Scientist: The target is a DUF4878 domain-containing protein from Solirubrobacterales: MTVRTRRLAALLAALSAFAAGCGGESDTDLVRDTVRSYGEASAKKDYQRICDDLVAKELLRSVEAVGLPCELAFKRGLQEVKNPRVEVGEVTVNKSKALVQVRSSAEGQPDSQDTLELTLEGGEWRISSLAKAQPQPPQPAAP

The starting antibody Fv is: VH: EVQLVESGGGLIQPGGSLRLSCAASGLTLNKYWMHWVRQAPGKGLEWVSVLYFLNNKNYADSVKGRFTISRNNSKNTLYLQMNSLRAEDTAIYYCARLEKLGFYSWGQGTLVTVSS VL: DIQMTQSPSSVSASVGDRVTITCRASQGIDSYLAWYQQKPGKAPQLLIYAGSNLASGVPPRFSGSGSGTDFTLTITSLQPEDFASYYCQQSDVFSPYTFGGGTKVEIK

Structure prediction before any mutation:
């Protein structure tokens, strides 16, 4: 009883310290995690993960306007792309919106720099895709 | 009213480069699959490239490695960078928006002529 | 790549005629097929999407049918403004978009 009670007390004390001082992951970290998960799912061709977990309703409406189910639309967009990678840069969070600088690459294509928009939905950060008329980073110089 | 306006076509020698632009009004380009489609004089339509959601890209085999599709969101403009041009690249180039499994909106096209 | 074989390559017809254009895919594409009209010097315009659905503003004399590999565009009463070239286009999930070779409809 004392050993079990001591372990339970230590776990509760650790959780209380984090709750009092730090809380969980920052919104910046959570936003990075969503974008990295998208890059990973894209590389693995895990269209179900993209559609169910990583995209926001606004982006899903644009995908459905194509006329395909979400998984088929992303399959069409990713099936012929070899070795896609997404590198996360600067993250800016403002309330329920986030902007993320990314470098995207794939085999046989030049790298590109883009800004993704994410939105908070039901406690999860999801990619809402590209913000309207957003400032762009300077155009990259040719290597 | 949706408008797509292509520009940047012209006469160029083989091996040269051009950049085509497609300026959009009445829509936000980054919310749609945007395409380039070309038509050689007196010939049929040939798909060239697509820019998908989240900037995933694909190209026809005939242009892969030579052409690059891109977008500037602040200018609401789609681009096609064409390098190492060949005579068979001579065509009218259209930008088009995909919706409902069809190219619903088209620009007027811009002519690219590749000849000595 | 999925090849689209379109026939005939041209047809001459009179106002009021029924015109039928066929398109055959080299492998099954379900209903992922569109039809376009292109007038000389103009960009193509969408007529039919997803095999059989009329695009907005398209007159009901145009119809699309078929699925799988064999598709048909029909104009049931040809009008003077229907003089144009017509193209089928497939958008199967597994391949780039591919157009048929076109059909030129000439009005006598």
């Amino acid at each position: 009883m004392t050993v079990r009670t001591r372990r339970l007390a230590a776990l509760l004390a650790a959780l209380s310290a984090f709750a009092a001082g730090c809380g969980g992951e920052s919104d910046t970290d959570l936003v990075r995690d969503t974008v990295r998960s998208y890059g990973e799912a894209s590389a693995k061709k895990d269209y179900q993960r993209i559609c169910d977990d990583l995209v926001a309703k606004e982006l899903l409406r644009s995908v459905e306007a194509v006329g395909l189910p979400c998984e088929l639309a992303f399959k069409r967009g990713l099936q012929e792309v070899k070795n896609p990678r997404v590198e996360v840069g600067e993250v800016t969070v403002n309330k329920s919106k986030a902007l993320v600088q990314v470098r995207s690459s794939a085999e046989g294509q030049p790298d590109s720099q883009d800004t993704l928009e994410l939105t908070l939905e039901g406690g999860e950060w999801r990619i809402s895709s590209l913000a309207k008329a957003q400032p762009q980073p300077p155009q990259p110089a040719a290597p | 009213e949706v408008q797509l306006v292509e520009s940047g076509g012209g006469l160029i020698q083989p091996g040269g480069s051009l950049r085509l632009s497609c300026a959009a009004s009445g829509l936000t380009l980054n919310k749609y699959w945007m395409h380039w489609v070309r038509q050689a004089p007196g010939k049929g339509l040939e798909w060239v490239s697509v820019l998908y959601f989240l900037n995933n890209k694909n190209y026809a085999d005939s242009v892969k490695g030579r052409f690059t599709i891109s977008r500037n969101n602040s200018k609401n403009t789609l681009y096609l960078q064409m390098n190492s041009l060949r005579a068979e690249d001579t065509a009218i180039y259209y930008c088009a928006r995909l919706e409902k499994l069809g190219f619903y909106s088209w620009g007027q096209g811009t002519l690219v002529t590749v000849s000595s | 790549d999925i090849q689209m074989t379109q026939s005939p390559s041209s047809v001459s017809a009179s106002v009021g005629d029924r015109v039928t254009i066929t398109c055959r895919a080299s492998q099954g594409i379900d209903s992922y097929l569109a039809w376009y009209q292109q007038k000389p010097g103009k960009a193509p315009q969408l007529l039919i999407y997803a095999g059989s659905n009329l695009a907005s503003g398209v007159p009901p004399r145009f119809s699309g049918s078929g699925s799988g590999t064999d598709f048909t565009l029909t104009i049931t009463s040809l009008q003077p403004e229907d003089f144009a070239s017509y193209y089928c286009q497939q958008s199967d999930v597994f391949s780039p978009y591919t157009f048929g070779g076109g059909t030129k409809v000439e009005i006598k």

Where does it sit?

Colleague: Mainly across the target's helices and loops from Glu58 to Gln79, beside Tyr38 and several strand residues. Antibody residues carry HC or LC, for heavy or light chain; unlabelled residues are the target's. Numbering is sequential along each chain. All structures and binding effects here are computed, not measured, and may be mistaken.

Scientist: HC Leu98 grazes Val66, while LC Phe94 lies against Lys75 and Gln79, its backbone hydrogen-bonding to the latter. How does HC Leu98Phe/LC Phe94Gly change binding?

Colleague: It boosts predicted binding, making this the parent sequence, the base for further replacements. HC Phe98 rests against Val66, and HC Asn73 and HC Ser74 reach Lys132, although LC Gly94 makes little contact. Better hydrophobic coverage of Val66 may help, but neither replacement is isolated.

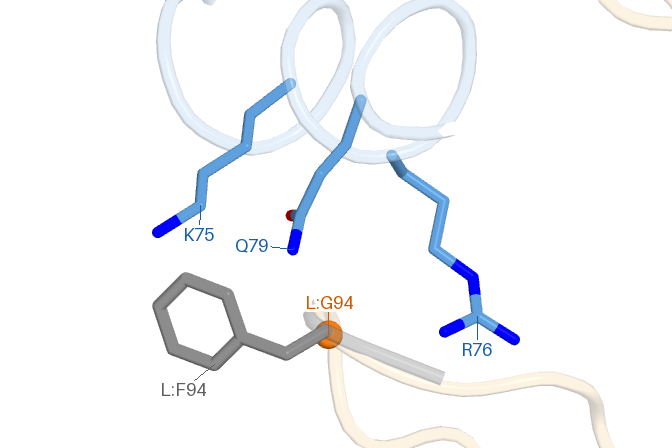
LC Phe94Gly near Lys75, Arg76 and Gln79, with the old side chain gray, the new orange and target residues blue. Only one of the repeated predictions is pictured each time, with dashes for its possible hydrogen bonds; some don't hold up in repeat predictions, and the text doesn't count them.

Scientist: HC Tyr52 touches Arg76 and Gly77; HC Phe53 touches Leu59, Ser62, Val63 and Val66. What's HC Tyr52Gln/HC Phe53Trp likely to do to binding?

Colleague: Likely diminish it, so the parent sequence stays. Glutamine keeps only Gly77. Tryptophan trades Val66 for Phe74 and hydrogen-bonds to the Ser62 backbone, which may not repay losing an aromatic ring against Arg76.

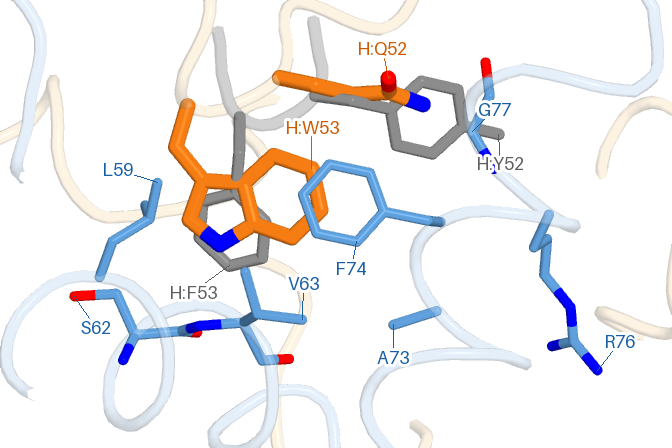
HC Tyr52Gln/HC Phe53Trp near Leu59, Ser62, Phe74, Arg76 and Gly77.

Scientist: HC Asn30 touches Leu130 and hydrogen-bonds to its backbone. Is HC Asn30Ser/HC Tyr52Arg, which also replaces the ring beside Arg76, a stronger binder?

Colleague: No, it's predicted to be far weaker, and has no reliable placement. Arginine may repel Arg76, and serine may be too short for that hydrogen bond.

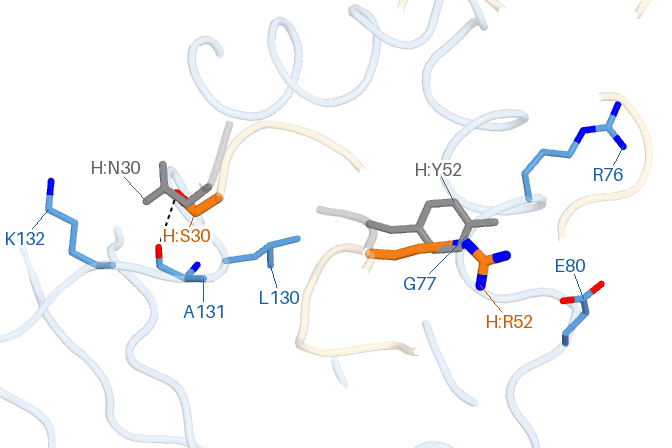
HC Asn30Ser/HC Tyr52Arg with Arg76, Gly77 and Leu130.

Scientist: HC Trp33 covers Val66, Ala73 and Arg76, and LC Pro96 brushes Arg76. Is HC Trp33Thr/LC Pro96Leu favourable or unfavourable?

Colleague: Neither; it looks neutral in the prediction and isn't kept. Threonine only skims Val66, and leucine makes no lasting contact. HC Tyr32 gains Ala65, and HC Phe53 swaps Leu59 and Ser62 for Ala73 and Phe74. That may offset the missing ring and the loss of HC Asn30's hydrogen bond.

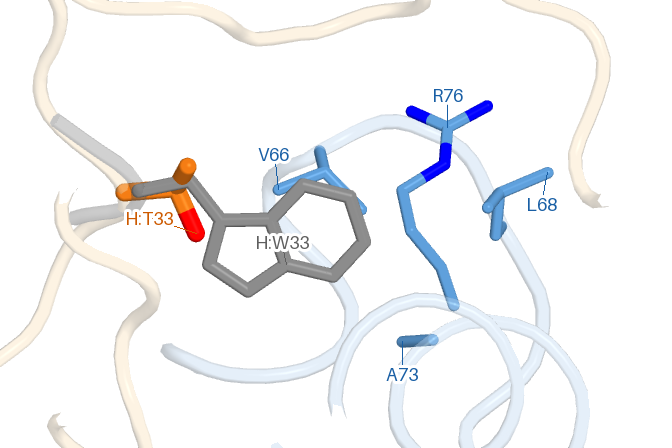
HC Trp33Thr near Val66, Leu68, Ala73 and Arg76.

Scientist: Suppose HC Tyr52Ile/LC Tyr32Ile is introduced, where the first tyrosine meets Arg76 and Gly77 and the second meets Leu68. What happens to binding?

Colleague: It's expected to weaken. HC Ile52 keeps only Gly77, and LC Ile32 hardly reaches Leu68. The antibody shifts, and HC Trp33 and LC Tyr97 lose Arg76. Branched side chains seem poor substitutes for these flat rings.

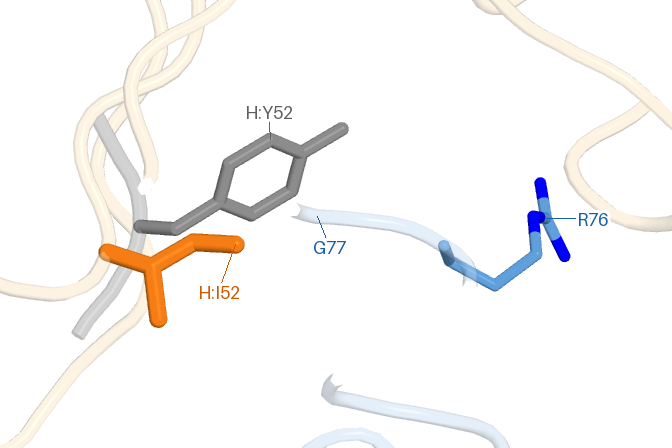
HC Tyr52Ile beside Arg76 and Gly77.

Scientist: HC Lys100 hydrogen-bonds to Ala65 and Val66, backbone to backbone. How does HC Tyr52Leu/HC Lys100Trp, again replacing the ring on Arg76, change binding?

Colleague: It sharply erodes predicted binding, leaving the pose uncertain. Losing the tyrosine may be costly, and bulky tryptophan might disturb the backbone pairing.

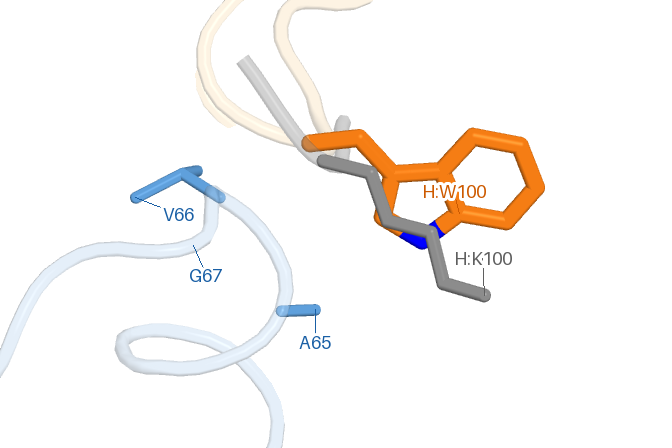
HC Lys100Trp with Ala65, Val66 and Gly67.

Scientist: HC Leu101 pairs backbones with Val66 and touches Gly67 and Leu68; LC Asp92's backbone hydrogen-bonds to Arg76. What's HC Leu101Tyr/LC Asp92Arg likely to do?

Colleague: Greatly diminish binding, by the prediction, with no dependable pose to inspect. Tyrosine could crowd the target's loop, while arginine brings positive charge near Arg76.

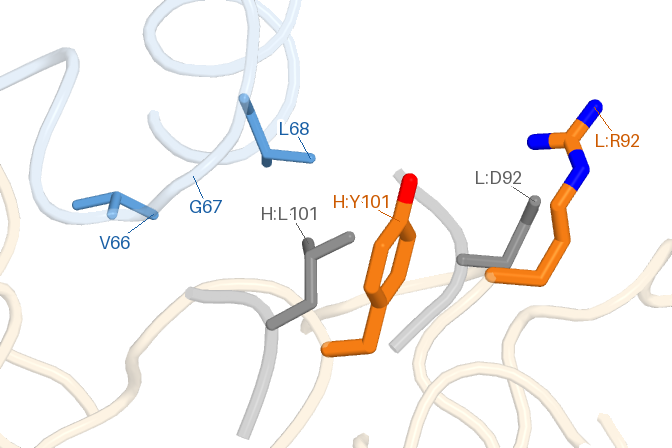
HC Leu101Tyr/LC Asp92Arg with Val66, Gly67 and Leu68.

Scientist: HC Lys31 forms a salt bridge with Glu58, and LC Tyr97 leans on Arg76. Is HC Lys31Ala/LC Tyr97Lys a stronger binder?

Colleague: No, it's modelled as much weaker. Alanine merely brushes Ser62, LC Lys97 finds no stable partner, and HC Ser74 loses its bond to Lys132. Removing both a charge pair and an aromatic contact is the probable cost.

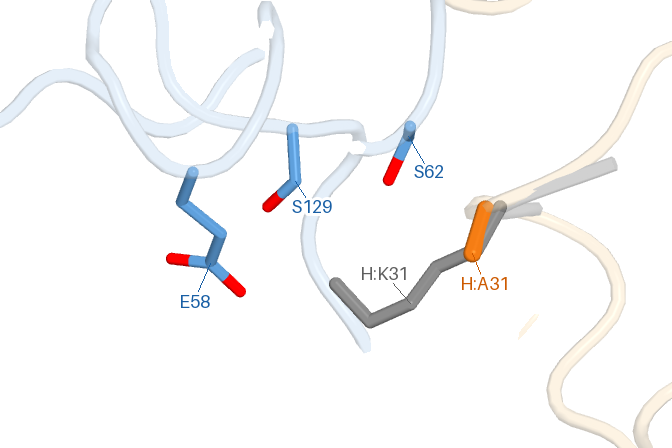
HC Lys31Ala near Glu58, Ser62 and Ser129.

Scientist: HC Phe53 sits among Leu59, Ser62, Val63 and Val66, and HC Asn56 touches Leu78. Is HC Phe53Tyr/HC Asn56Lys favourable or unfavourable?

Colleague: Strongly unfavourable in the prediction, and the antibody can't be placed with confidence. A hydroxyl in a largely hydrophobic patch and a long, charged side chain beside Leu78 may both be hard to bury.

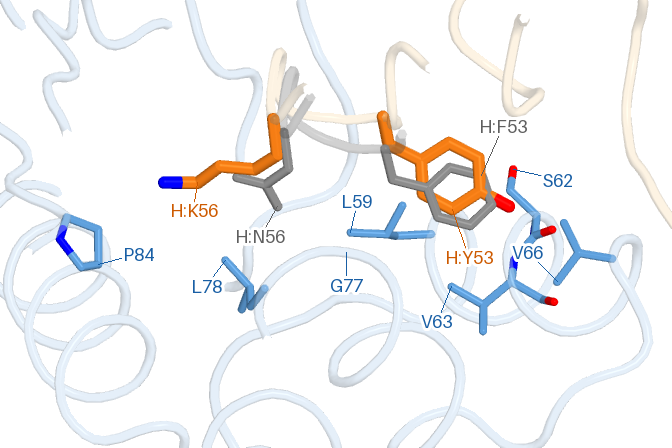
HC Phe53Tyr/HC Asn56Lys laid onto the parent sequence's pose, near Leu59, Val63, Val66 and Leu78.

Scientist: Suppose the step is LC Asp92Tyr/LC Val93Thr. Both old residues hydrogen-bond to Arg76 through their backbones, and the valine touches Leu68, Lys75 and Arg76. What happens?

Colleague: Binding is expected to improve, and this becomes the parent sequence. LC Tyr92 keeps its backbone bond, but LC Thr93 only grazes Arg76, and LC Tyr97 loses it. The contacts don't explain the gain.

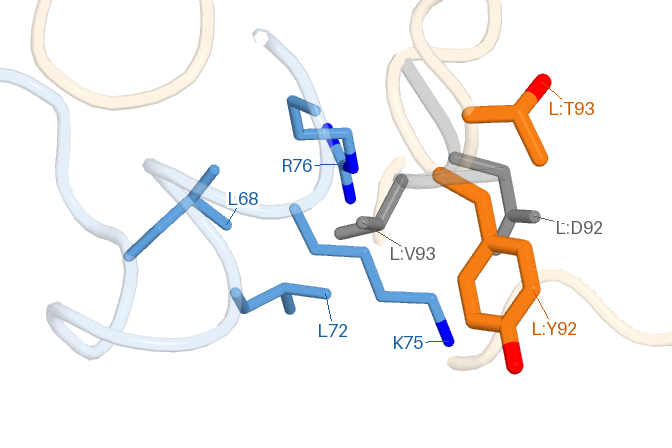
LC Asp92Tyr/LC Val93Thr near Leu68, Leu72, Lys75 and Arg76.

Scientist: HC Asn56 now hydrogen-bonds to Tyr38 and touches Gly77 and Leu78, while HC Phe98 covers Val66. How does HC Asn56Gly/HC Phe98Asp change binding?

Colleague: It severely erodes computed binding. Glycine just skims Gly77 and Val81, and aspartate holds no contact. The pose moves: HC Asn30 gains Ala131, but hydrogen bonds to the Leu130 and Arg76 backbones go, and HC Phe53 leaves Leu59. Charge probably suits Val66 poorly, and glycine may loosen the antibody loop.

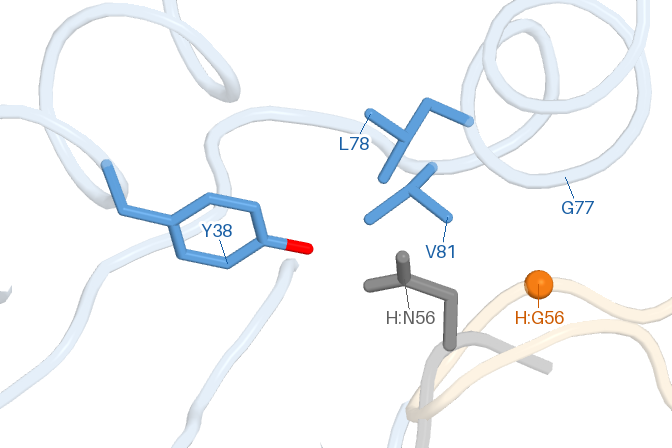
HC Asn56Gly near Tyr38, Gly77, Leu78 and Val81.

Scientist: What's HC Asn56His/LC Tyr32Ser likely to do, replacing that asparagine by Tyr38 and the ring on Leu68?

Colleague: Diminish predicted binding. Histidine keeps Tyr38 and Leu78 but not Gly77, serine only brushes Arg76, and HC Phe53 loses Leu59. Uncovering hydrophobic Leu68 may contribute, as with isoleucine at that LC position.

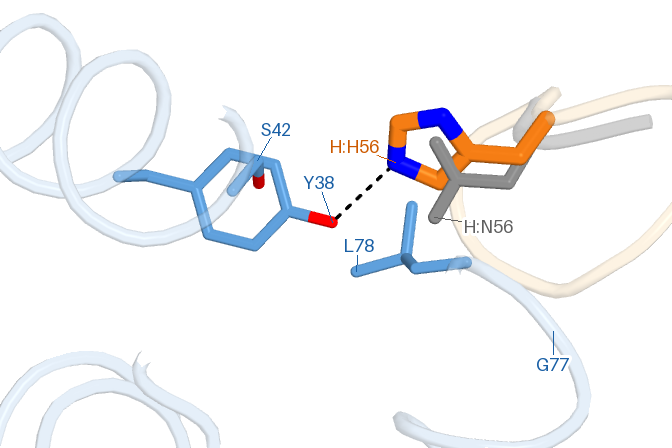
HC Asn56His near Tyr38, Ser42, Gly77 and Leu78.

Scientist: HC Asn56Arg/HC Lys100Thr replaces the same asparagine and the lysine whose backbone pairs with Ala65 and Val66. Is it a stronger binder?

Colleague: No, it's predicted to be far weaker, without a trustworthy pose. Arginine may be too large for the space by Tyr38, and branched threonine could strain the paired backbone.

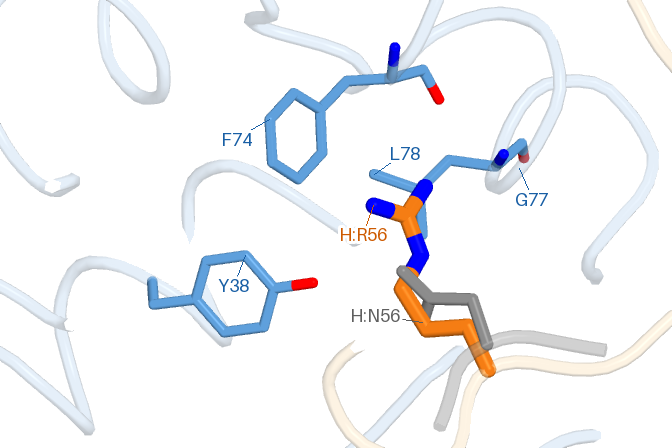
HC Asn56Arg laid onto the parent sequence's pose, near Tyr38, Phe74, Gly77 and Leu78.

Scientist: HC Asn58 scarcely reaches Glu80, and HC Tyr104 has no consistent target contact. Is HC Asn58Ala/HC Tyr104Ser favourable or unfavourable?

Colleague: Favourable, as modelled, and both join the parent sequence. Alanine settles against Glu80, while serine still lacks a steady partner. HC Lys64 gains a salt bridge to Glu80, and LC Ser95 a backbone hydrogen bond to Gln79. HC Asn56 trades Leu78 for Val81, and HC Tyr52 loses its hydrogen bond to Arg76. The smaller alanine may let Glu80 approach, though serine could contribute indirectly.

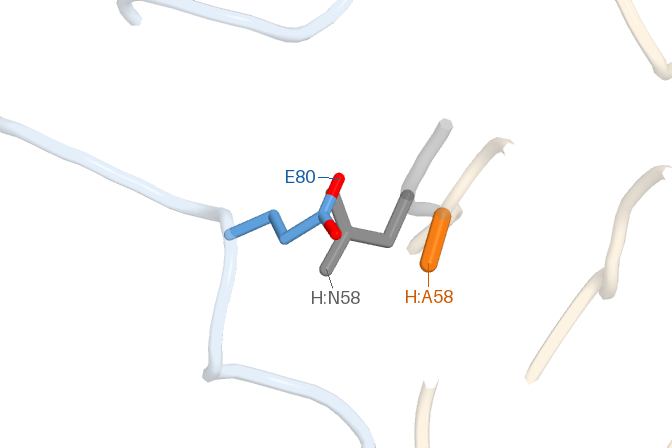
HC Asn58Ala beside Glu80.

Scientist: HC Tyr52 still lies against Arg76 and Gly77, and LC Gly94 lightly touches Arg76 and Gln79. Suppose HC Tyr52Gln/LC Gly94Gln is introduced. What happens?

Colleague: Binding is expected to weaken greatly. HC Gln52 hydrogen-bonds to the Gly77 backbone but gives up Arg76, and LC Gln94 makes only faint contacts. HC Trp33 loses Leu68 and Arg76, and HC Phe53 loses Val66. The tyrosine may help organize its aromatic neighbours.

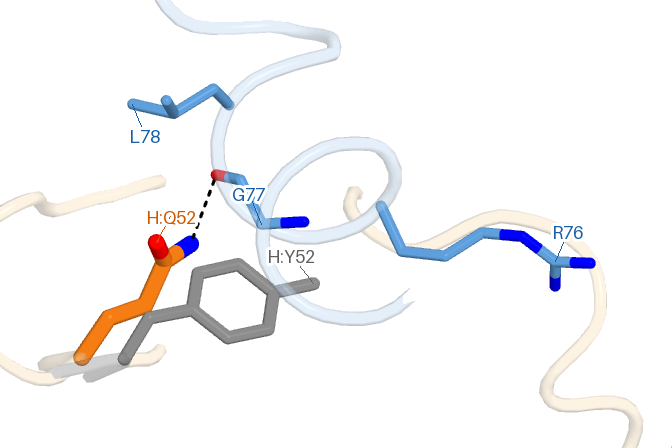
HC Tyr52Gln near Arg76, Gly77 and Leu78.

Scientist: Which design comes out best overall?

Colleague: The one with HC Asn58Ala/HC Leu98Phe/HC Tyr104Ser and LC Asp92Tyr/LC Val93Thr/LC Phe94Gly. It's predicted to bind far better than the start, with a confidently modelled interface: VH: EVQLVESGGGLIQPGGSLRLSCAASGLTLNKYWMHWVRQAPGKGLEWVSVLYFLNNKAYADSVKGRFTISRNNSKNTLYLQMNSLRAEDTAIYYCARFEKLGFSSWGQGTLVTVSS VL: DIQMTQSPSSVSASVGDRVTITCRASQGIDSYLAWYQQKPGKAPQLLIYAGSNLASGVPPRFSGSGSGTDFTLTITSLQPEDFASYYCQQSYTGSPYTFGGGTKVEIK

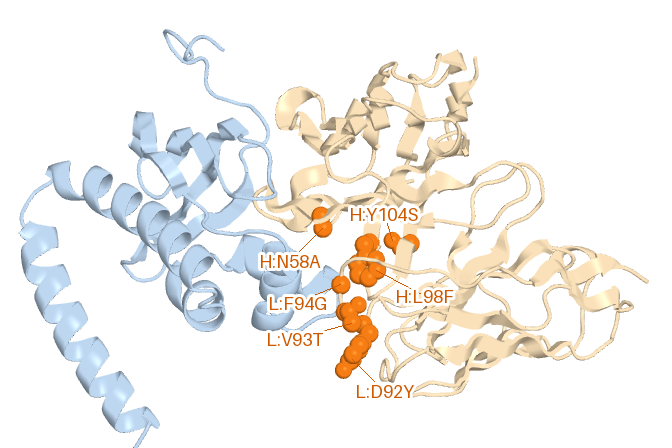
The final complex, with the target pale blue, the antibody pale orange and side chains that differ from the start as orange spheres.

Scientist: So what does this target want from a binder?

Colleague: The predictions favour aromatic and aliphatic side chains over Leu59, Val63, Val66 and Leu68, supplied by HC Trp33, HC Phe53, HC Leu54, HC Phe98, HC Leu101 and LC Tyr32. HC Trp33 looks replaceable in one pairing, but every step removing HC Tyr52 from Arg76 fares worse.

Around that core, they favour a compact, polar HC Asn56, a small HC Ala58, and positive HC Lys31 and HC Lys64 facing Glu58 and Glu80. Hydrogen bonds join HC Asn30 to Leu130, HC Asn55 to Asp114, the HC Lys100 and HC Leu101 backbones to Val66, and the LC Tyr92 backbone to Arg76.

They disfavour added positive charge near Arg76 or Leu78, an acid against Val66, and stripping the LC ring from Leu68. Since all replacements come in pairs, each single-position preference remains an inference.